# Antibody variants against an XRE family transcriptional regulator

The target is an XRE family transcriptional regulator from Candidatus Roizmanbacteria: MVGYKRLTDISGYIKLLFNVRENFFYEKLGNVILRLRENKKLTQEQLCFLCEINRSYLFKIERGLTNPSIKTLSKICKTLRIKICDLIKKI

The starting antibody Fv, numbered sequentially along each chain: VH: DVQLQESGPSLVKPSQTLSLTCSVTGDSITNDAWSWIRKFPGNRLEYMGYVFTKRNIFYNPSLKSRISITRDTSKNQYYLDLNSVTTEDTATYYCANSLGEYWGQGTLVTVSA VL: DIVLTQSPATLSVTPGNSVSLSCRASQSISDDLHWYQQKSHESPRLLIKFASELESGIPSRFSGSGSGTDFTLSINSVETEDFGMYFCQQVHKLPYTFGGGTKLEIK

The predicted pose of the binder on its target:
């Protein structure tokens, strides 16, 4: 859908705030989300229900196969009780 | 909304390179990983691989480095190159997004002398 | 590679009756299993994601169940447009693999 910003749309902003220059950004982001979810003992289905997001989308996010929207990341972070900036720092 | 269309030759000679293009409309190819899948005579489906970024690519080991999948974000297209083909590579080739939500119509490629 | 075994290879049914198609994985794949329909001269059509999630636009007479190694696609009250090939696919581990298919045909 048109109208949502993506992480690639704010790539320079992320680099400025956290000084991250890694070529595997999406894979590392996905791994962090997966580990946080598992630490809370949530399945993908449960996280998707709590966040009100599409399971296919979370599946792709965790495997680093998509450019996630800021809106989606915000929903995930709120549910996992972490700020987006702290999520990025863990990458 | 999202539509995929394969294009390329329908006949390729043994030892040549099979080259196909998938044109994607309705979304940017930067938003998903994009796959090639083929169906052999006899209804056997094989997942060939995907491309997302230059560093996030997968090729099925069964293709033994004969395969290359690349993309061009400015044209919103991605490509299959399969080198050194034999008659065993005769199949219908499909492009699809990573989880198979969208498929092209398929293109039959025959490898014959 | 994870092998998916579909049974039966062919299933003959009279329209109006219900059927179940089986897909068995050679190792646990959690619920990372998709079901596709493919009619003659058409591309595969996604029916079910993640073992049980009905894809948008697919009639509710289709349903999926199972987890781990044993999965079932059910069609309640088969209609004439449902005849064709059905494939399962695992998306648990690369390379993703497909089952050999079940042909659903008119009895």
């Amino acid at each position: 859908m048109v109208g949502y910003k993506r992480l690639t749309d704010i790539s320079g902003y992320i680099k400025l705030l956290f000084n991250v220059r890694e070529n595997f950004f999406y894979e590392k982001l996905g791994n962090v989300i997966l580990r946080l979810r598992e630490n809370k003992k949530l399945t993908q289905e449960q996280l998707c229900f709590l966040c009100e997001i599409n399971r296919s989308y979370l599946f792709k996010i965790e495997r680093g196969l998509t450019n996630p929207s800021i809106k989606t990341l915000s929903k995930i972070c709120k549910t996992l009780r972490i700020k987006i900036c702290d999520l990025i720092k863990k990458i | 909304d999202v539509q995929l269309q394969e294009s390329g030759p329908s006949l390729v000679k043994p030892s040549q390179t099979l080259s196909l293009t998938c044109s994607v409309t309705g979304d940017s190819i930067t938003n998903d990983a994009w796959s090639w899948i083929r169906k052999f005579p006899g209804n056997r489906l094989e997942y060939m691989g995907y491309v997302f970024t230059k560093r996030n690519i997968f090729y099925n080991p069964s293709l033994k480095s004969r395969i290359s999948i690349t993309r061009d974000t400015s044209k919103n297209q991605y490509y299959l190159d399969l080198n050194s083909v034999t008659t065993e590579d005769t199949a219908t080739y499909y492009c699809a997004n990573s989880l198979g939500e969208y498929w092209g119509q398929g293109t039959l490629v025959t490898v014959s002398a | 590679d994870i092998v998916l075994t579909q049974s039966p290879a062919t299933l003959s049914v009279t329209p109006g009756n219900s059927v179940s198609l089986s897909c068995r994985a050679s190792q646990s794949i959690s619920d990372d299993l998709h079901w596709y329909q493919q009619k003659s001269h058409e591309s595969p059509r996604l029916l079910i994601k993640f073992a049980s999630e009905l894809e948008s636009g697919i009639p509710s007479r289709f349903s999926g169940s199972g987890s781990g190694t044993d999965f079932t696609l059910s069609i309640n009250s088969v209609e004439t447009e449902d005849f064709g090939m059905y494939f399962c696919q695992q998306v648990h581990k690369l390379p993703y693999t497909f089952g050999g298919g079940t042909k659903l045909e008119i009895k």

All structures and effects described here are computed predictions, not measurements, and real binding may differ.

## Heavy Arg55 to Gly

Replacing heavy Arg55 with Gly in CDR-H2 is predicted to impair binding severely. The arginine lies against target Asn23 and Phe24, and without it the antibody cannot be placed reliably. In these surroundings, the loop may depend on that side chain or suffer from glycine's flexibility. The starting design remains the incumbent, the best design so far.

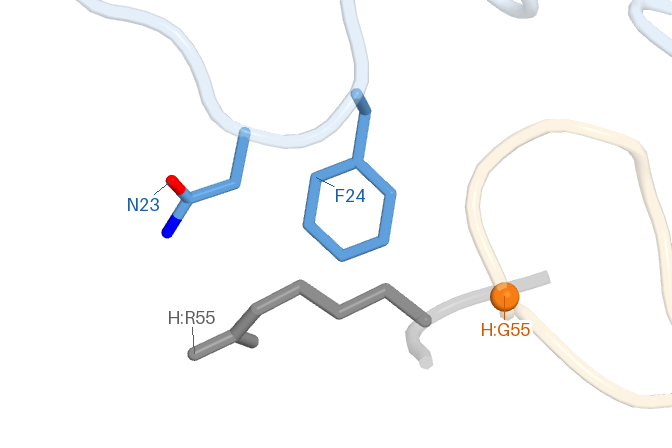
Heavy Arg55 to Gly, overlaid on the earlier pose near target Asn23 and Phe24, with the old side chain gray, the new residue orange and the target blue. Throughout, dashed lines are the polar contacts of just the one model drawn; the text follows the consensus of the predictions, so the two can differ.

## Light Asp32 to Gln

With light Asp32 to Gln in CDR-L1, predicted binding is about the same. Aspartate forms a salt bridge with target Arg55, whereas the longer, neutral glutamine hydrogen-bonds to target Arg63. One polar contact seems to compensate for the other, and the incumbent stays.

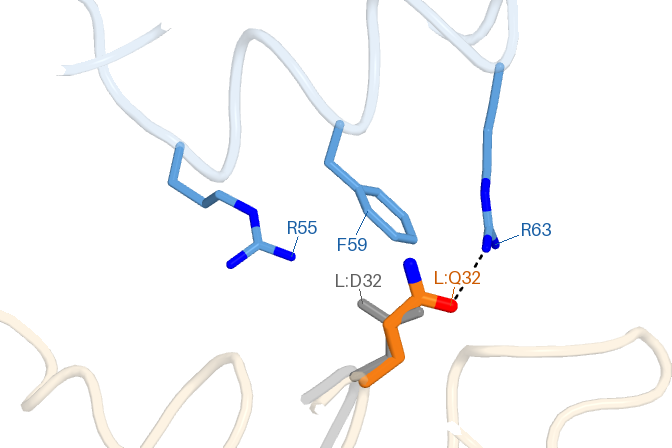
Light Asp32 to Gln, with target Arg55, Phe59 and Arg63.

## Light Val91 to Asp

Light Val91 to Asp, in CDR-L3, is expected to reduce affinity and is not kept. Both residues touch target Phe59 and hydrogen-bond through the backbone to target Arg63, while heavy Glu101 loses its hydrogen bond to target Ser56. A likely cost is that a carboxylate must shed water to sit against an aromatic ring, a setting better suited to valine.

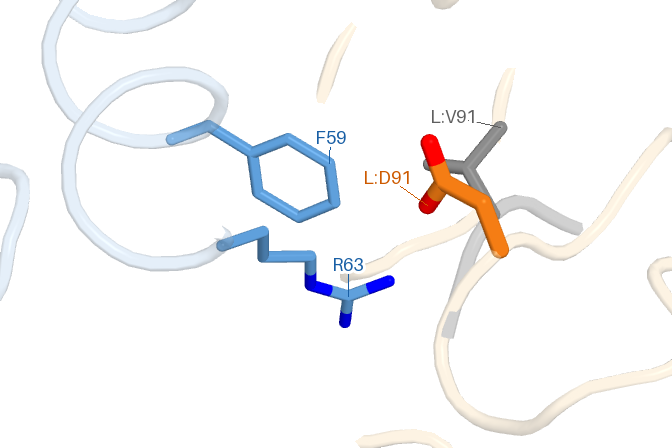
Light Val91 to Asp, with target Phe59 and Arg63.

## Heavy Thr30 to Tyr, heavy Asn56 to Asp and light Asp32 to Glu

The variant combining heavy Thr30 to Tyr, heavy Asn56 to Asp and light Asp32 to Glu is expected to be a stronger binder, and it becomes the incumbent. In CDR-H1, threonine only grazes target Asn67, while tyrosine rests against it and adds a backbone hydrogen bond. Light Glu32, longer than aspartate, pairs with target Arg63 in place of target Arg55.

Heavy Asp56, in CDR-H2, gives up a hydrogen bond to the backbone of target Gly64 and brings negative charge near target Glu27. The bond between heavy Glu101 and target Ser56 also disappears, so losing it need not spoil a design. No single replacement can be credited with the gain.

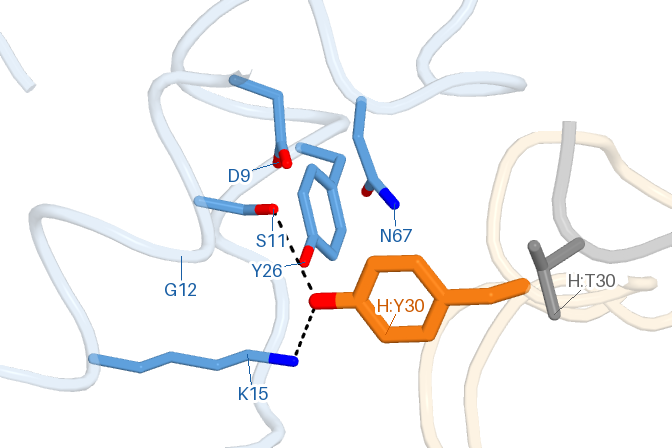
Heavy Thr30 to Tyr, with target residues including Asp9, Ser11, Tyr26 and Asn67.

## Light Phe50 to Arg

Predicted binding is far weaker with light Phe50 to Arg, so the incumbent stands. This CDR-L2 ring covers target Arg55, Ser56 and Phe59, and the variant has no dependable binding pose. Arginine probably fits that surface poorly, and it would add positive charge beside target Arg55.

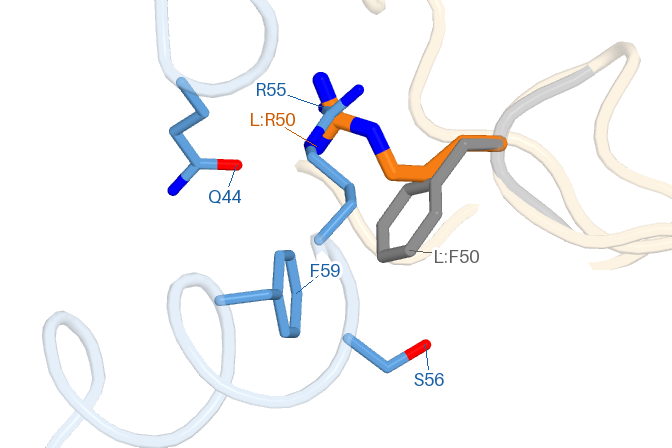
Light Phe50 to Arg, overlaid on the earlier pose, with target Gln44, Arg55, Ser56 and Phe59.

## Heavy Asp32 to Tyr

Heavy Asp32 to Tyr, in CDR-H1, is predicted to diminish binding sharply and is dropped. Aspartate makes a salt bridge with target Lys60, which a bulky, neutral ring cannot reproduce. The complex no longer settles into a clear arrangement, and either lost charge or added size could be responsible.

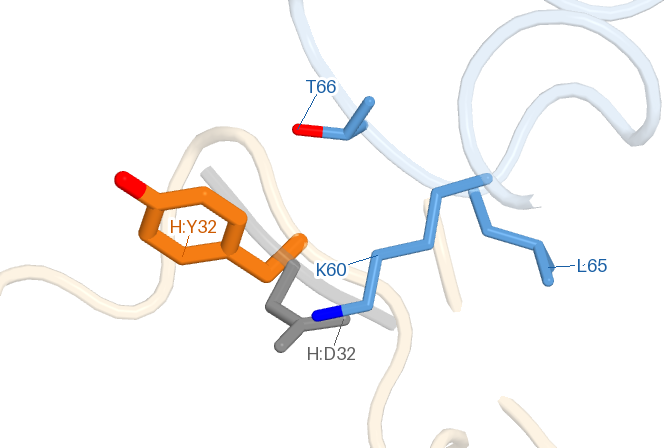
Heavy Asp32 to Tyr, overlaid on the earlier pose, with target Lys60, Leu65 and Thr66.

## Heavy Asp56 to Asn

Returning heavy Asp56 to Asn leaves predicted affinity essentially unchanged, and the incumbent keeps aspartate. Asparagine restores the hydrogen bond to the backbone of target Gly64 and removes the like charge near target Glu27. Both changes look helpful, so the contacts do not explain the tie. It does suggest that the earlier gain needs only the other replacements.

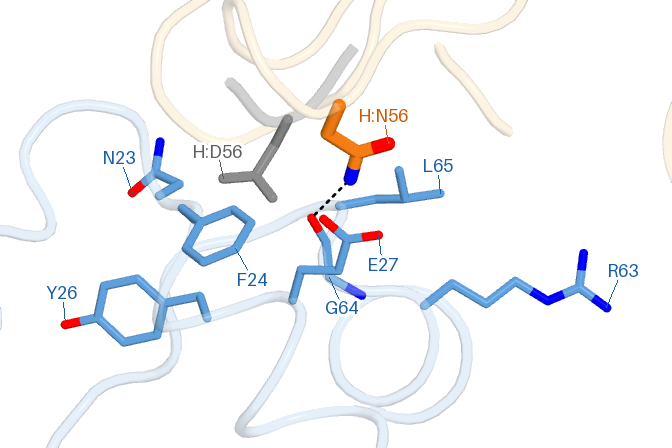
Heavy Asp56 to Asn, with target residues including Phe24, Tyr26, Glu27 and Gly64.

## Heavy Asp32 to Met

Heavy Asp32 to Met is expected to give a much weaker binder and is set aside. The salt bridge to target Lys60 is no longer possible, and the pose becomes uncertain. Methionine is slimmer and more flexible than tyrosine yet also fares badly, which points to a need for the short, charged side chain.

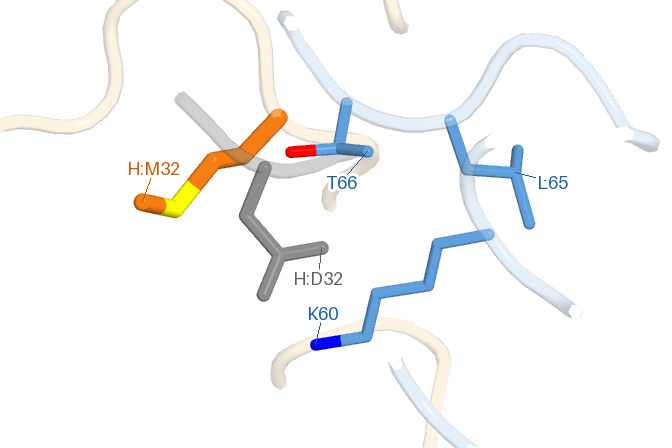
Heavy Asp32 to Met, overlaid on the earlier pose, with target Lys60, Leu65 and Thr66.

## Heavy Tyr50 to Asp

Changing heavy Tyr50 to Asp in CDR-H2 is predicted to impair binding greatly, leaving the incumbent in place. Tyrosine leans on target Leu65, whereas aspartate makes no consistent contact with the target. It is presumably too short and too polar to cover this hydrophobic side chain.

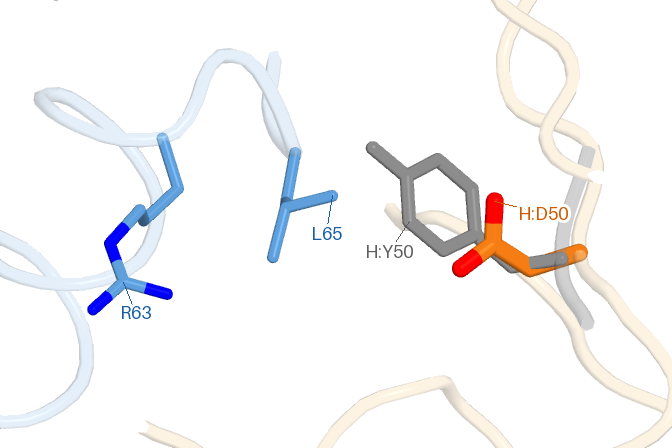
Heavy Tyr50 to Asp, with target Arg63 and Leu65.

## Heavy Phe52 to Asn, Ser98 to Phe and Glu101 to Asp

Together, heavy Phe52 to Asn, Ser98 to Phe and Glu101 to Asp are expected to reduce affinity drastically, and none is kept. In CDR-H2, heavy Phe52 spans target Tyr26 and the loop from Gly64 to Asn67. In CDR-H3, heavy Ser98 brushes target Lys60 and Leu65, while heavy Glu101 forms a salt bridge with that lysine.

The variant yields no trustworthy pose. Lost nonpolar surface at heavy 52, crowding at 98 and shorter reach at 101 are all plausible causes, and cannot be separated here.

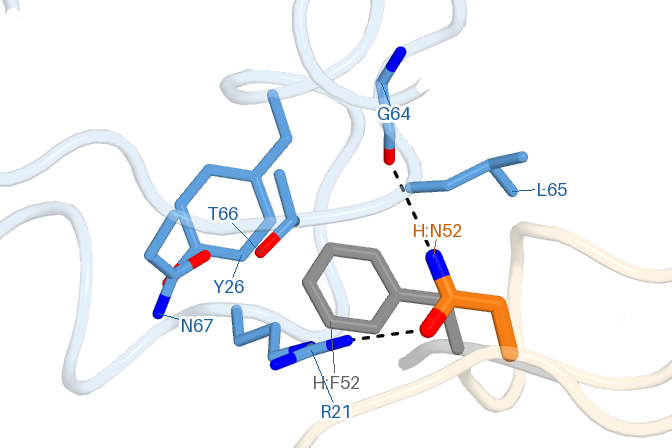
Heavy Phe52 to Asn, with target residues including Tyr26, Gly64, Leu65 and Thr66.

## Heavy Leu99 to Thr, heavy Glu101 to Asp and light Tyr96 to Arg

With heavy Leu99 to Thr, heavy Glu101 to Asp and light Tyr96 to Arg, predicted binding is much weaker, and the incumbent is retained. Heavy Leu99 in CDR-H3 nestles against target Ser56, Phe59 and Lys60, beside the salt bridge from heavy Glu101. Light Tyr96 in CDR-L3 only skims target Phe59, Arg63 and Leu65.

No placement of this variant is convincing. Threonine may underfill leucine's space, aspartate may fall short of the lysine, and arginine may repel target Arg63.

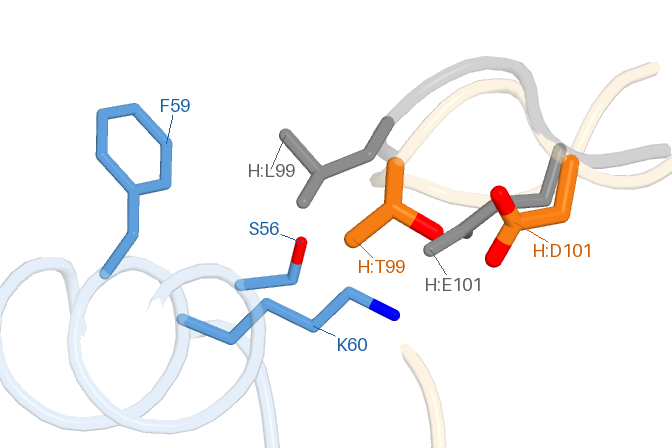
Heavy Leu99 to Thr and Glu101 to Asp, overlaid on the earlier pose, with target Ser56, Phe59 and Lys60.

## Heavy Arg55 to Gly

Made in the current incumbent, heavy Arg55 to Gly is predicted to boost binding, and this variant takes over. Side-chain contact with target Asn23 and Phe24 gives way to a hydrogen bond between the backbones of glycine and target Phe24. Heavy Asp56 now touches that phenylalanine and hydrogen-bonds to the backbone of target Tyr26. Heavy Tyr30 loses its backbone bond to target Asn67 but reaches target Asp9.

The same replacement was predicted to be very damaging in the starting design, so context matters. Perhaps glycine lets the loop approach closely, which pays off when aspartate next door can accept a backbone hydrogen bond. The two backgrounds also differ at heavy 30 and light 32, however.

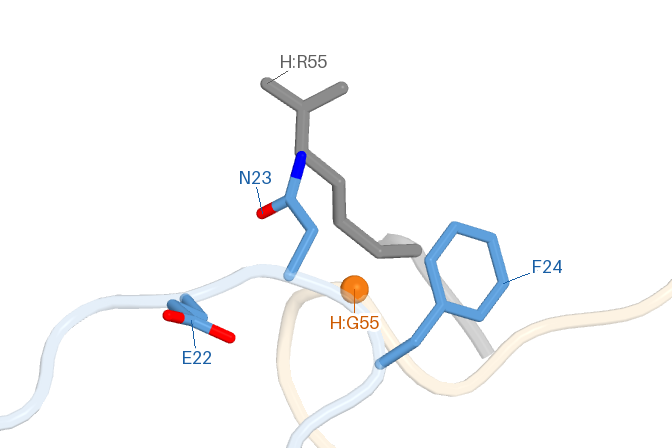
Heavy Arg55 to Gly, with target Glu22, Asn23 and Phe24.

## Heavy Tyr30 to Thr, heavy Gly55 to Arg and light Val91 to Ile

Heavy Tyr30 to Thr, heavy Gly55 to Arg and light Val91 to Ile together leave predicted binding about level, so the incumbent holds. Tyrosine, here touching target Lys5 and Asp9 and hydrogen-bonding to target Asp9 and Ser11, yields to a threonine that just reaches target Asn67. Arginine trades the backbone bond with target Phe24 for contact with target Asn23. Heavy Asp56 lets go of target Tyr26, and heavy Asn31 loses a hydrogen bond to target Asn67.

Isoleucine keeps valine's contacts with target Phe59 and Arg63. Its extra nonpolar bulk might offset the losses, but the contacts leave the tie unexplained. Evidently heavy Tyr30 and Gly55 are not indispensable.

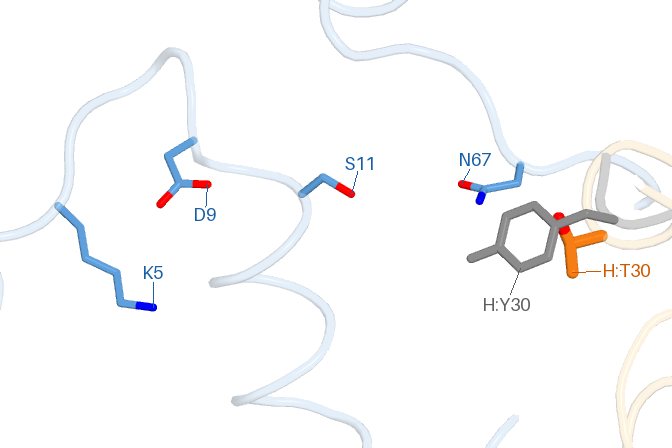
Heavy Tyr30 to Thr, with target Lys5, Asp9, Ser11 and Asn67.

## Light Phe50 to Thr

Light Phe50 to Thr is predicted to diminish binding heavily and is not adopted. Without the ring over target Arg55, Ser56 and Phe59, the docking is again unresolved. Threonine is uncharged, so repulsion cannot account for both variants at this position. The loss of a broad aromatic surface fits both.

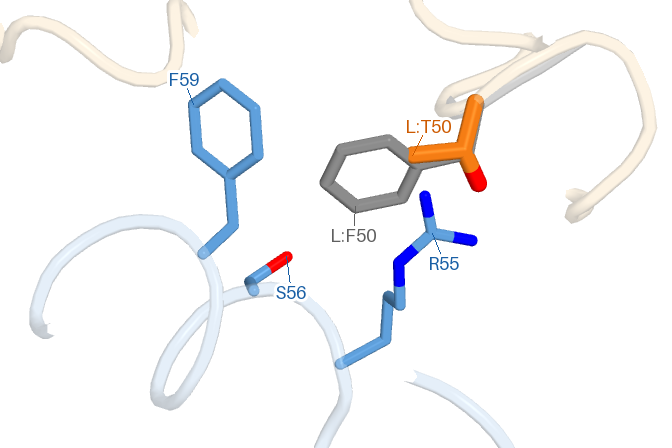
Light Phe50 to Thr, overlaid on the earlier pose, with target Arg55, Ser56 and Phe59.

## Heavy Asn31 to Pro, heavy Leu99 to Phe and light Asp31 to Glu

The variant with heavy Asn31 to Pro, heavy Leu99 to Phe and light Asp31 to Glu is expected to be a far weaker binder, and the incumbent stays. In CDR-H1, proline keeps the backbone hydrogen bond to target Thr66 but loses the bond to target Asn67. Phenylalanine still meets target Phe59 and Lys60, but exchanges target Ser56 for Leu65. In CDR-L1, glutamate loses the salt bridge to target Arg55 while remaining near the like charge of target Glu45.

The whole pose shifts, separating heavy Tyr30 from target Asp9 and heavy Phe52 from target Gly64. The larger ring may push the partners out of register, though any of the replacements could contribute.

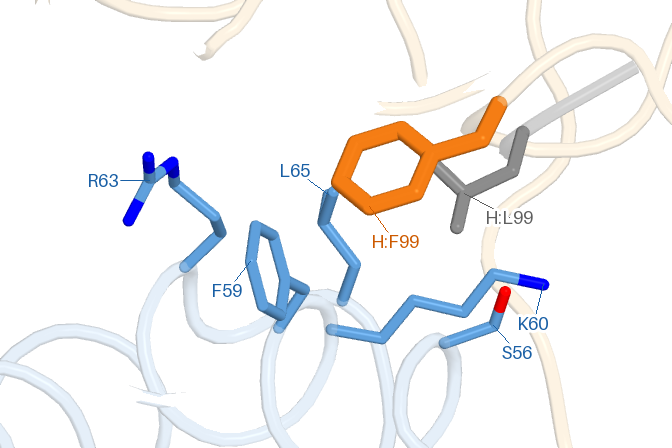
Heavy Leu99 to Phe, with target Ser56, Phe59, Lys60, Arg63 and Leu65.

## Heavy Phe52 to Leu

Heavy Phe52 to Leu is expected to enhance affinity, making this variant the incumbent. Leucine retains contact with target Tyr26, Leu65 and Thr66 while giving up target Gly64 and Asn67, and heavy Tyr30 regains its backbone hydrogen bond to target Asn67. A smaller side chain that is still hydrophobic may let the neighboring loops seat better.

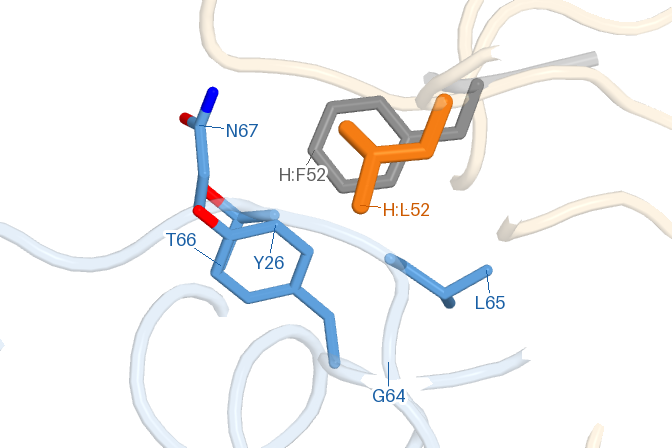
Heavy Phe52 to Leu, with target Tyr26, Gly64, Leu65, Thr66 and Asn67.

## The resulting design and what the target favors

The best design overall carries heavy Thr30 to Tyr, Phe52 to Leu, Arg55 to Gly and Asn56 to Asp, plus light Asp32 to Glu. Its interface is modelled with confidence, and its predicted binding is far stronger than that of the starting design.

Its sequence is: VH: DVQLQESGPSLVKPSQTLSLTCSVTGDSIYNDAWSWIRKFPGNRLEYMGYVLTKGDIFYNPSLKSRISITRDTSKNQYYLDLNSVTTEDTATYYCANSLGEYWGQGTLVTVSA VL: DIVLTQSPATLSVTPGNSVSLSCRASQSISDELHWYQQKSHESPRLLIKFASELESGIPSRFSGSGSGTDFTLSINSVETEDFGMYFCQQVHKLPYTFGGGTKLEIK

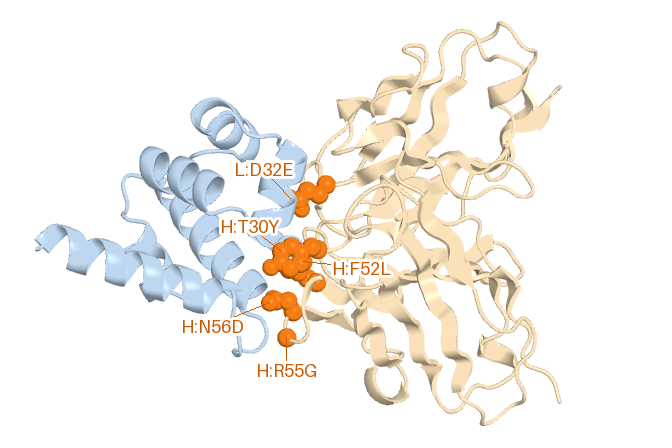
The final complex, with the target pale blue, the antibody pale orange and the side chains that differ from the start as orange spheres.

The predictions favor nonpolar cover for target Phe59 and Leu65: aromatic rings at light 50 and heavy 50, and a branched hydrophobic residue at light 91. Leucine is preferred to phenylalanine at heavy 52. It also appears to suit heavy 99, although alternatives there were tested only in combinations.

Around this core, they favor acidic partners for the target's basic residues. Heavy Asp32 and Glu101 meet target Lys60, light Asp31 meets target Arg55, and light Glu32 meets target Arg63, though light 32 also tolerates glutamine.

Backbone hydrogen bonds complete the modelled interface. Heavy Tyr30, Asn31 and Ala33 hold the target loop from Leu65 to Asn67, while heavy Gly55 and Asp56 follow the target backbone from Phe24 to Glu27. That glycine is favored only in suitable surroundings.

The predictions argue against removing the ring at light 50, placing aspartate at heavy 50 or light 91, and exchanging heavy Asp32 for a larger, neutral side chain.